Design review of a minibinder against a DUF4303 domain-containing protein

The target, a DUF4303 domain-containing protein from Gammaproteobacteria, possibly one domain of it: MSFQKLQQKIVAAGKKAFPAIRAQHPDEQFYFFGLYTSGSYSYVTPTCSTYQGLKEVVEAYQTEAYFAAMPKDELVKSLKWSPCDSPLHTEGEDYFEELDAELLFIDEELDRLYSGKPDEKEVDAFVHQIENCLIQAMKELDAAGVFGTPEERAQVTLGIMMGDQSTEDRIRFVKALNPPDLAEQFVLDQAEF

The starting binder, 63 residues long: SLAEKFAEIYPKLTKDERNNPFAVLQWAKEYDEGKITEEELISKIEDKGLFRHAEIIKELLKQ

Predicted complex (target, then binder):
Amino acid sequence: MSFQKLQQKIVAAGKKAFPAIRAQHPDEQFYFFGLYTSGSYSYVTPTCSTYQGLKEVVEAYQTEAYFAAMPKDELVKSLKWSPCDSPLHTEGEDYFEELDAELLFIDEELDRLYSGKPDEKEVDAFVHQIENCLIQAMKELDAAGVFGTPEERAQVTLGIMMGDQSTEDRIRFVKALNPPDLAEQFVLDQAEF
Amino acid sequence: SLAEKFAEIYPKLTKDERNNPFAVLQWAKEYDEGKITEEELISKIEDKGLFRHAEIIKELLKQ
């Protein structure tokens, strides 16, 4: 019930946000669209990346003395799938502001589950419900064509990203949301970095 | 500087700890420049759910 309403709200927000993001950057080539959360699920925002944005952040960090010893190709790989480093991170978030009310039940249940001595199986089951909600919302958005024509979609990876996210979870989300060829390339990119 | 300390340890971080590290570097620079306080720095990092990075930054600040 509450997850169904949350899913509907995410889809409604995404149907406004992702087309608006694409319209604001018509001369850029997107390679990633996703949802971002802190991992406590206190918010859900869009996040996206373009090759032009990637070039910008690579160039900015190349001038940093702190990274002077890092090969450029390693810098590119570390930044490519790093949502907080994207210049477009959280662009379109205003469309998602109404989700805050719908997220309160998650915050309350997580507080309950972590009070006292947490039951790992119970926590995992609830977290999987949250993850499935986000996955299904992204699948509905994809089916609605918000990420482009079939040709454009073939060049874009969809994901769900969060701060303390393991590589295994990141890959799992990409495998759930993308055709096998995109998912396999994402796996290769994770192994190289 | 905090940014220098963070950059020095970056190669020693695990793959999962290297998630979103350059945003953390940028906030560390803002702290070094006096634009944000330690409390604001940790809040920015934690707001993104980067709790492992927040602990790393706290340890570096003790040095």
């Amino acid at each position: 019930m509450s997850f169904q309403k949350l899913q509907q709200k995410i889809v409604a927000a995404g149907k406004k946000a992702f087309p608006a993001i694409r319209a604001q950057h018509p001369d850029e080539q997107f390679y990633f669209f996703g949802l971002y959360t802190s991992g406590s699920y206190s918010y859900v925002t869009p996040t996206c990346s373009t090759y032009q944005g990637l070039k910008e952040v690579v160039e900015a960090y190349q001038t940093e003395a702190y990274f002077a010893a890092m090969p450029k190709d390693e810098l590119v790989k570390s930044l490519k799938w790093s949502p907080c480093d994207s210049p477009l991170h959280t662009e379109g978030e205003d469309y998602f502001e109404e989700l805050d009310a719908e997220l309160l039940f998650i915050d309350e249940e997580l507080d309950r589950l972590y009070s006292g001595k947490p039951d790992e199986k119970e926590v995992d089951a609830f977290v999987h419900q949250i993850e499935n909600c986000l996955i299904q919302a992204m699948k509905e958005l994809d089916a609605a064509g918000v990420f482009g024509t079939p040709e454009e979609r073939a060049q874009v990876t969809l994901g769900i990203m969060m701060g303390d996210q393991s590589t295994e979870d990141r890959i799992r989300f990409v495998k759930a949301l993308n055709p096998p060829d995109l998912a396999e390339q994402f796996v290769l990119d994770q192994a190289e970095f | 500087s905090l940014a220098e300390k963070f950059a020095e340890i970056y190669p020693k971080l695990t793959k999962d700890e290297r998630n979103n590290p350059f945003a953390v570097l940028q906030w560390a620079k803002e702290y070094d420049e006096g634009k944000i306080t330690e409390e604001e720095l940790i809040s920015k990092i934690e707001d993104k759910g980067l709790f492992r990075h927040a602990e790393i930054i706290k340890e570096l600040l003790k040095q």

At one side of the site, the binder's first two helices meet a hydrophobic patch around target Tyr61, Tyr66 and Phe67. In the middle, binder Asn20 and the start of helix 2 hydrogen-bond to target Ser82, Cys84 and Asp85. At the other side, the turn between binder helices 3 and 4 meets target Tyr36, Tyr43 and Asp164. Structures are computed, as is the direction of every change in binding, and no measurement confirms them. Each variant is made from the best design so far, called the baseline.

The first variant changes binder Leu25 to Met in helix 2, where leucine rests against target Tyr61, Tyr66 and Phe67. Predicted binding is about the same, and the baseline stays. Methionine keeps only the Phe67 contact, suggesting some latitude in hydrophobic shape here.

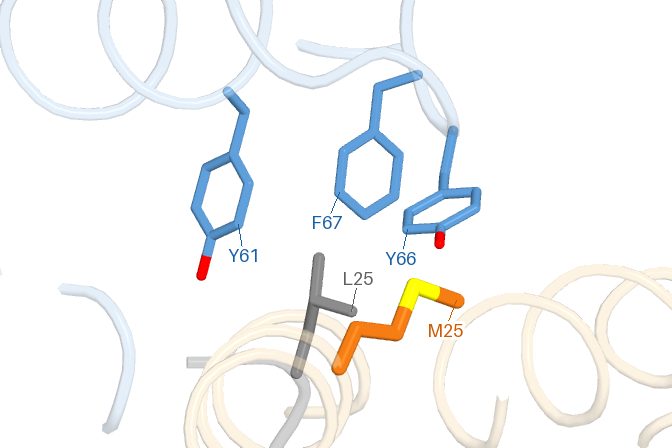
Binder Leu25 to Met, with the old side chain gray, the new one orange, and target Tyr61, Tyr66 and Phe67 blue. Here and below, any dashes link polar atoms that lie close in one sampled model; the text counts only contacts that most of the models share.

Next come binder Lys15 to Pro, Leu25 to Glu and Phe51 to Leu. Lys15, in the first loop, reaches target Gln190 and Phe193, Leu25 covers the aromatic patch, and Phe51 in helix 4 lies against target Asp164. Predicted affinity falls. Proline makes no lasting contact, Leu51 retains only a backbone bond, and Glu25 sits near target Glu64. Charge repulsion may contribute, though no mutation is isolated.

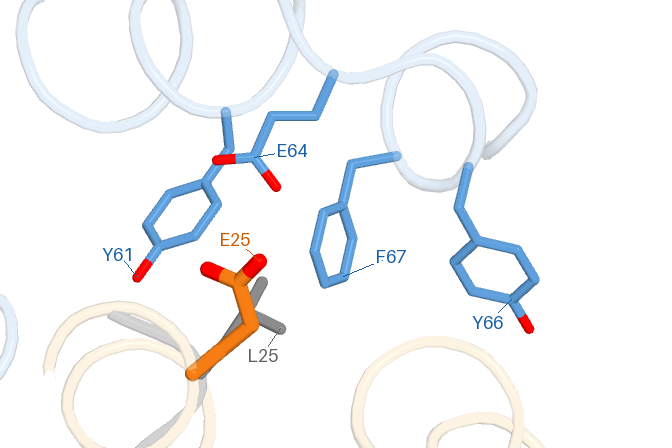
Binder Leu25 to Glu, with target Tyr61, Glu64, Tyr66 and Phe67.

Binder Ala7 to Val enlarges a helix 1 residue that touches target Tyr66. Predicted affinity is essentially unchanged. Valine meets the same ring, so the extra bulk seems to fit without adding much.

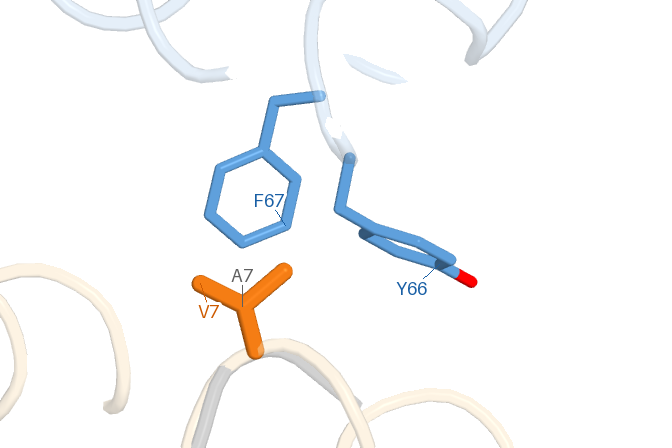
Binder Ala7 to Val, with target Tyr66 and Phe67.

Binder Ala7 to Leu, Pro21 to Val and Phe22 to Leu come together. Ala7 touches target Tyr66. In helix 2, Pro21 grazes target Ser82 and Asp85, while Phe22 nestles among target Tyr61, Phe67, Leu75, Ser78, Leu79 and Asp85. Predicted binding holds level. Leu7 adds target Phe67, Val21 stays peripheral, and Leu22 keeps target Tyr61, Phe67 and Leu79. Gains and losses may cancel.

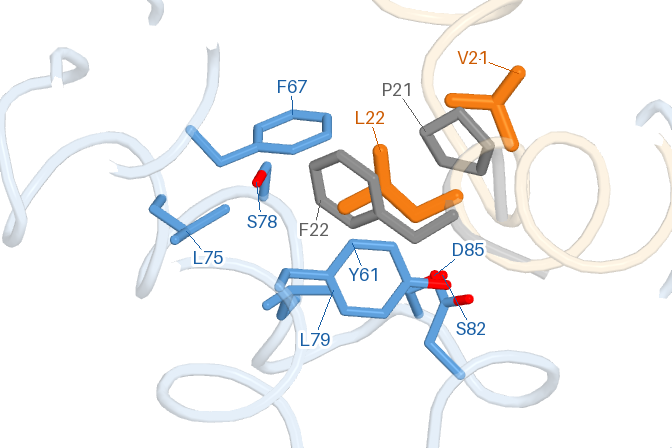
Binder Phe22 to Leu and Pro21 to Val, with target Tyr61, Phe67, Leu79, Ser82 and Asp85.

Another variant combines binder Asn20 to Tyr, Phe22 to His and Leu50 to Ser. Asn20 hydrogen-bonds to target Ser82 and Cys84, Phe22 sits in the hydrophobic patch, and Leu50, in the turn, touches target Gly163. Predicted binding is much weaker. The binder cannot be placed reliably, so its new contacts are unknown. Disturbing central hydrogen bonds and hydrophobic packing at once is a plausible cause.

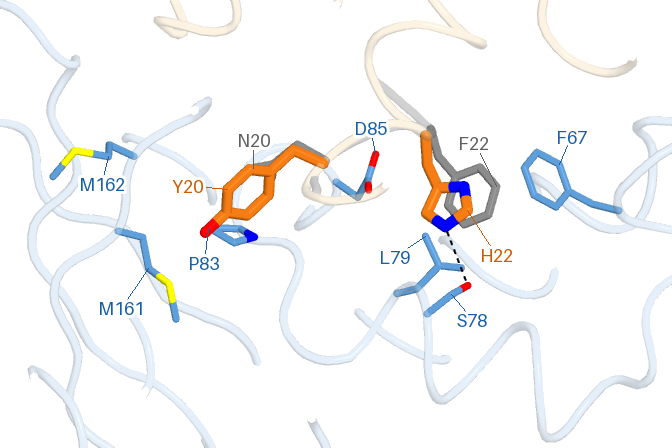
Binder Phe22 to His and Asn20 to Tyr, with target Phe67, Ser78, Leu79, Pro83 and Asp85.

Binder Asp16 to Lys, Pro21 to Arg and Phe51 to Arg all add positive charge. Asp16, in the first loop, touches target Ser166 and hydrogen-bonds to Thr167; Pro21 skims target Ser82 and Asp85, and Phe51 meets target Asp164. The result is weaker predicted binding. Lys16 moves to target Asp164 and Gln165, Arg21 bonds to target Ser78, and Arg51 keeps the backbone bond. Losing the Thr167 bonds may matter, but any of these mutations could be responsible.

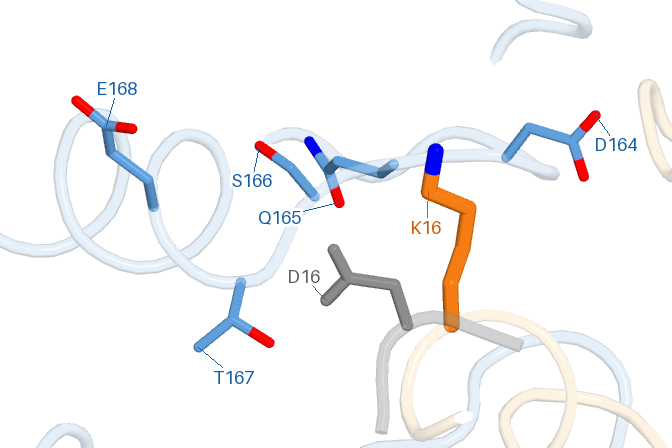
Binder Asp16 to Lys, with target Asp164, Gln165, Ser166 and Thr167.

The next set is binder Ala3 to Gly, Arg18 to Glu and Arg52 to Asn. Ala3 in helix 1 touches target Tyr66, loop residue Arg18 lies on target Phe193, and the Arg52 backbone in helix 4 bonds to target Asp164. Predicted affinity stays about where it was. All these contacts fade, and Glu18 only brushes target Gln165. They may be dispensable, or offset by new helix 2 contacts with target Tyr61 and Cys84.

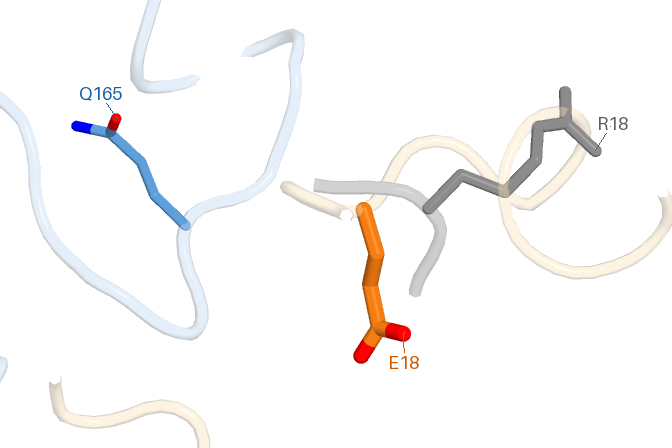
Binder Arg18 to Glu near target Gln165, with the old binder overlaid on the new pose.

Binder Glu4 to Pro alters another helix 1 neighbor of target Tyr66. There is no appreciable change in predicted binding. Proline keeps the contact and is probably tolerated because a helix's first turn needs no backbone hydrogen from it.

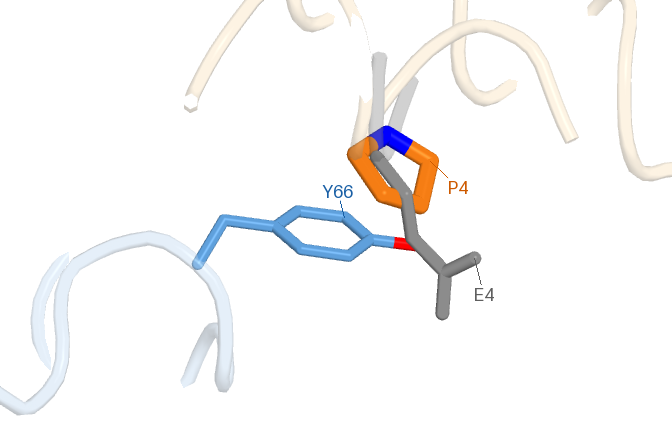
Binder Glu4 to Pro, with target Tyr66.

Binder Pro21 to Ala replaces the residue at the start of helix 2 that lightly touches target Ser82 and Asp85. Predicted affinity rises, and this becomes the baseline. Alanine itself hardly meets the target, though binder Asn19 gains a hydrogen bond to target Ser82 and some packing elsewhere loosens. A small residue with a free backbone NH may settle better beside Asp85. The earlier valine and arginine also had that NH, but were larger and came with other mutations.

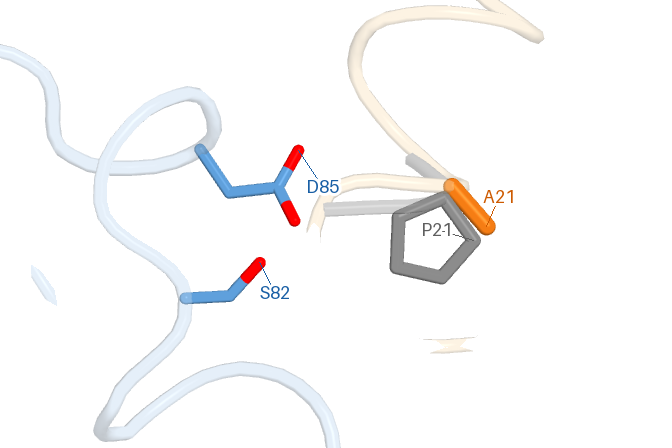
Binder Pro21 to Ala, with target Ser82 and Asp85.

On this baseline come binder Glu8 to Asp, Lys29 to Arg and Leu50 to Phe. Glu8 in helix 1 grazes target Tyr66, Lys29 in helix 2 forms a salt bridge with target Glu64, and Leu50 now sits loosely by target Tyr36, Cys84, Gly163 and Asp164. Predicted binding is weaker. Asp8 loses its slight contact, Arg29 keeps the bridge, and Phe50 presses against target Cys84 and Gly163. These contacts do not explain the decline.

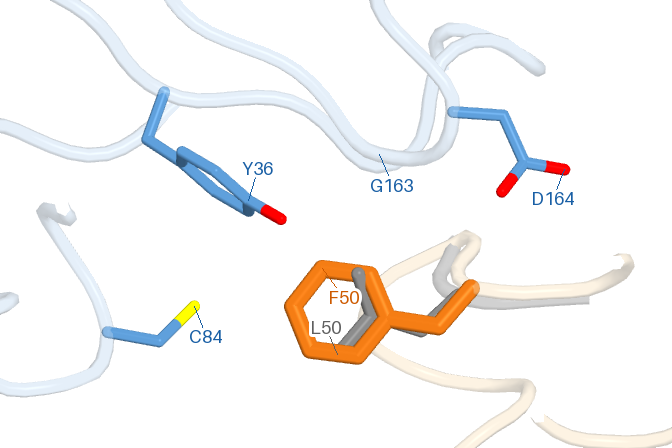
Binder Leu50 to Phe, with target Tyr36, Cys84, Gly163 and Asp164.

Binder Lys15 to Gln removes the charge from a residue that bonds to the backbone of target Gln190 and touches Phe193. Predicted affinity is little changed. Glutamine rests against Gln190, and binder Arg18 gains a salt bridge with target Glu74, so the loop seems able to trade contacts.

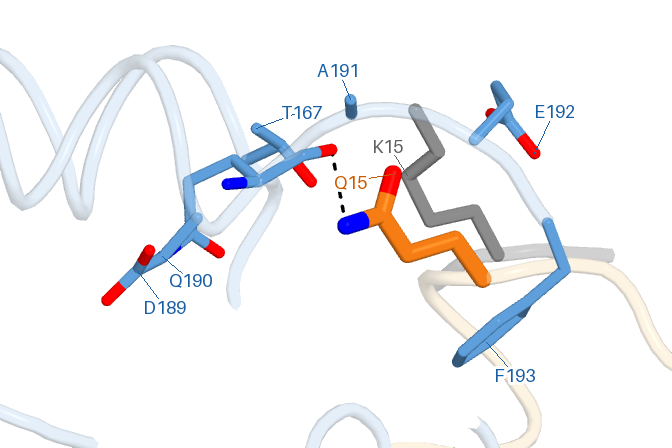
Binder Lys15 to Gln, with target Thr167 and Asp189 through Phe193.

Binder Leu50 to Met puts a flexible chain in the loosely seated position near target Gly163. Predicted binding is comparable to the baseline's. Methionine lies against Gly163 and binder Lys48 gains contacts, but binder Asn19 loses its bond to target Ser82, perhaps an even exchange.

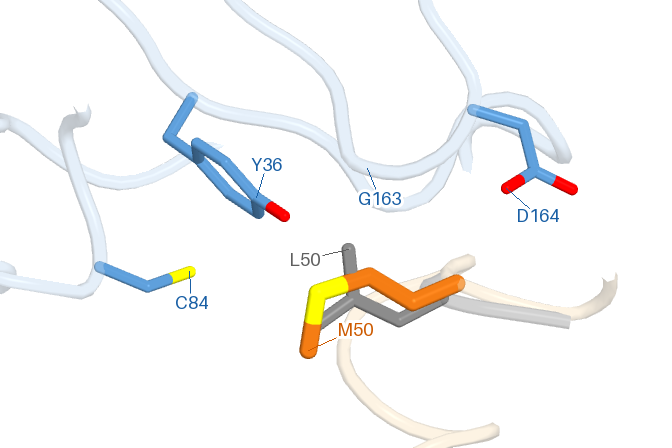
Binder Leu50 to Met, with target Tyr36, Cys84, Gly163 and Asp164.

Binder Asp16 to Glu, Ala23 to Arg and His53 to Tyr follow. Asp16 engages target Ser166 and Thr167, Ala23 in helix 2 meets target Cys84 and Asp85, and His53 in helix 4 skims target Asp164. Predicted binding is stronger, and all three join Ala21 in the baseline. Glu16 preserves the aspartate's contacts, Arg23 adds a hydrogen bond to the Cys84 backbone, and Tyr53 has no consistent partner. Binder Lys15 also shifts toward target Lys77 and Asp189. The arginine's bond or the adjusted loop could explain the gain, but their effects cannot be separated.

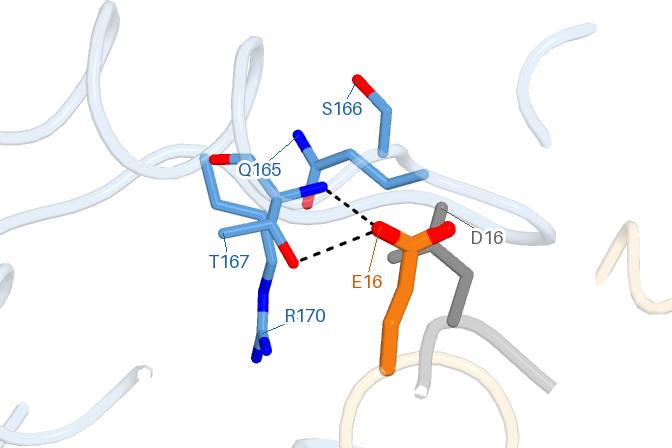
Binder Asp16 to Glu, with target Gln165, Ser166, Thr167 and Arg170.

The following variant carries binder Ala7 to Glu, Asn20 to Ile and Lys48 to Ile. Ala7 now touches target Tyr66 and Phe67, Asn20 bonds to target Ser82, Cys84 and Asp85, and Lys48 in helix 3 engages target Tyr36, Cys84 and His89. Predicted affinity falls sharply. Glu7 largely leaves the aromatic patch, Ile20 loses the asparagine's hydrogen bonds, and Ile48 loses His89. The broken central network is a likely contributor, though not an isolated one.

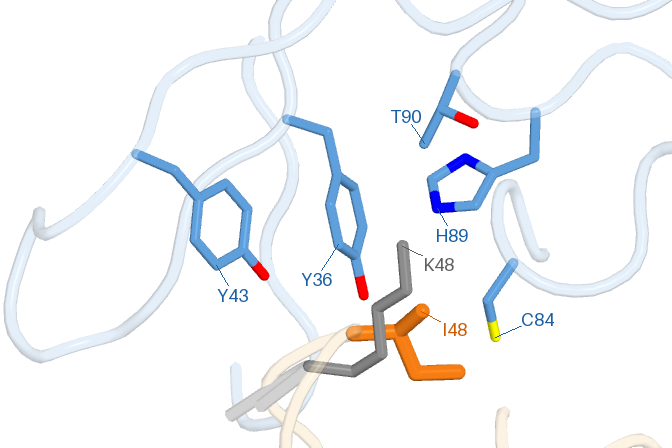
Binder Lys48 to Ile, with target Tyr36, Tyr43, Cys84 and His89.

Binder Tyr10 to Arg, Lys48 to Val and Leu50 to Asn span the site. Tyr10 in helix 1 lies on target Phe67 and Met70, the Lys48 side chain bonds to target His89, and Leu50 brushes target Gly163. Predicted binding is far weaker. The binder shifts, Arg10 makes only glancing contact, and Val48 loses His89, while Val48 and Asn50 both bond to the Gly163 backbone. The new bonds apparently cannot make up for what is lost.

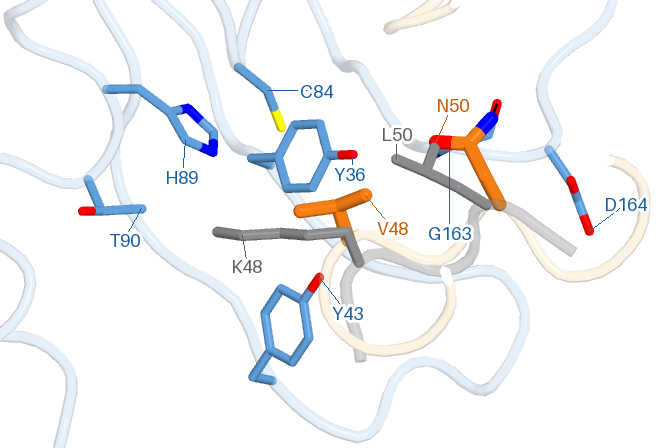
Binder Lys48 to Val and Leu50 to Asn, with target Tyr36, Cys84, His89, Gly163 and Asp164.

Next are binder Asn19 to Asp, Phe22 to Trp and Phe51 to Ala. In this baseline, loop residue Asn19 bonds to target Arg170, Phe22 lies against target Val57, Ala60, Tyr61 and Asp85, and Phe51 holds target Asp164 through its backbone. Predicted affinity is about equal. Asp19 forms a salt bridge with Arg170, Trp22 extends to target Glu64, and Ala51 keeps the backbone bond. Binder Glu16 loses part of its hold on target Ser166 and Thr167, possibly offsetting the gains.

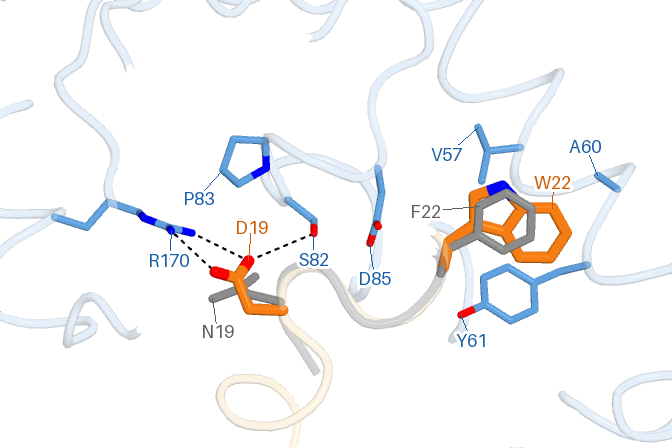
Binder Phe22 to Trp and Asn19 to Asp, with target Val57, Ala60, Tyr61, Ser82, Asp85 and Arg170.

Binder Leu25 to Arg places a positive charge where leucine touches target Phe67. Predicted affinity falls steeply. Arginine still reaches Phe67 and even forms a salt bridge with target Glu64, while binder Lys15 loses its contacts with target Lys77, Asp189 and Glu192. Together with the methionine and glutamate variants, this suggests that the position needs a nonpolar side chain, probably because stripping water from a charge beside the aromatic patch is costly.

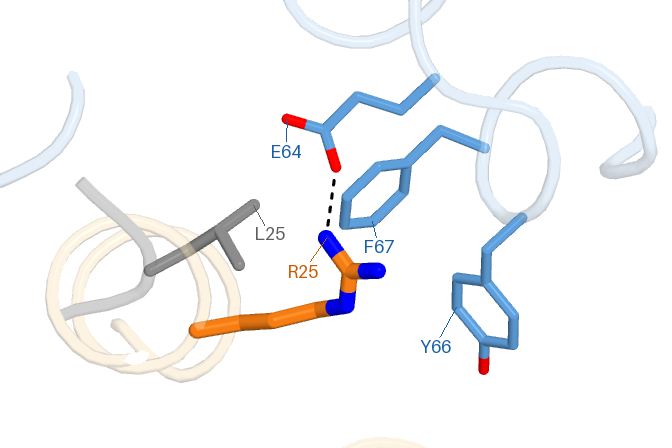
Binder Leu25 to Arg, with target Glu64, Tyr66 and Phe67.

Binder Arg18 to Lys keeps the charge of a residue that now pairs with target Glu74, bonds to Ser78 and touches Phe193. Predicted binding is much the same, so the baseline stands. Lysine holds none of these contacts, which suggests that they contribute little overall.

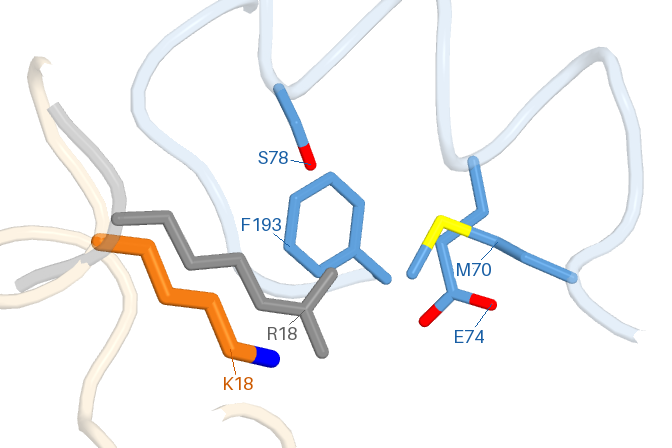
Binder Arg18 to Lys, with target Met70, Glu74, Ser78 and Phe193.

The best design carries binder Pro21 to Ala, Asp16 to Glu, Ala23 to Arg and His53 to Tyr. Its predicted binding is much stronger than the starting binder's, and its interface is modelled with confidence.

Its sequence: SLAEKFAEIYPKLTKEERNNAFRVLQWAKEYDEGKITEEELISKIEDKGLFRYAEIIKELLKQ

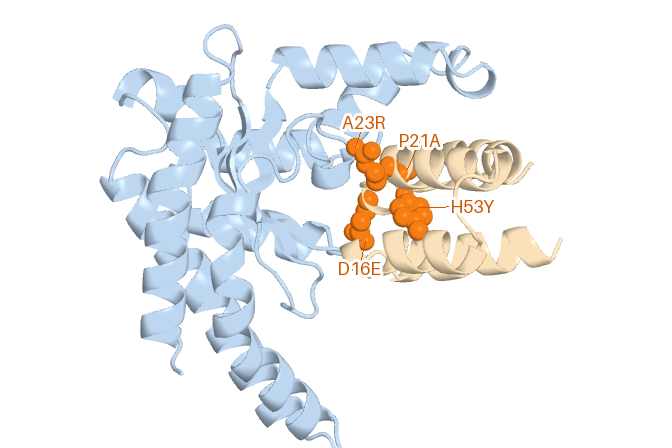
The final complex, with the target pale blue, the binder pale orange and the mutated side chains as orange spheres.

At the center of the site, the predictions favor binder Asn20 bonding to target Ser82 and Cys84, followed by a helix whose opening backbone meets target Asp85. Alanine at binder position 21 is the only improvement traced to a single mutation. Binder Glu16, beside target Thr167, and Arg23, beside target Cys84, are favored as a group with binder Tyr53. Around target Tyr61, Tyr66, Phe67 and Met70, they favor nonpolar or aromatic side chains at binder positions 7, 10, 22 and 25, with some freedom of size at 7 and 22. On the opposite side, they favor keeping binder Lys48 near target His89, leucine or methionine at position 50, and backbone bonds to target Tyr36, Tyr43 and Asp164. Binder positions 4, 15 and 18 tolerate the single mutations tried there.

The clearest thing to avoid is charge at binder position 25, even when it offers a salt bridge. Replacing binder Asn20 or Lys48, putting charge at 7 or 10, and reversing the charge at 16 also accompany weaker predicted binding, although that evidence comes only from combined mutations.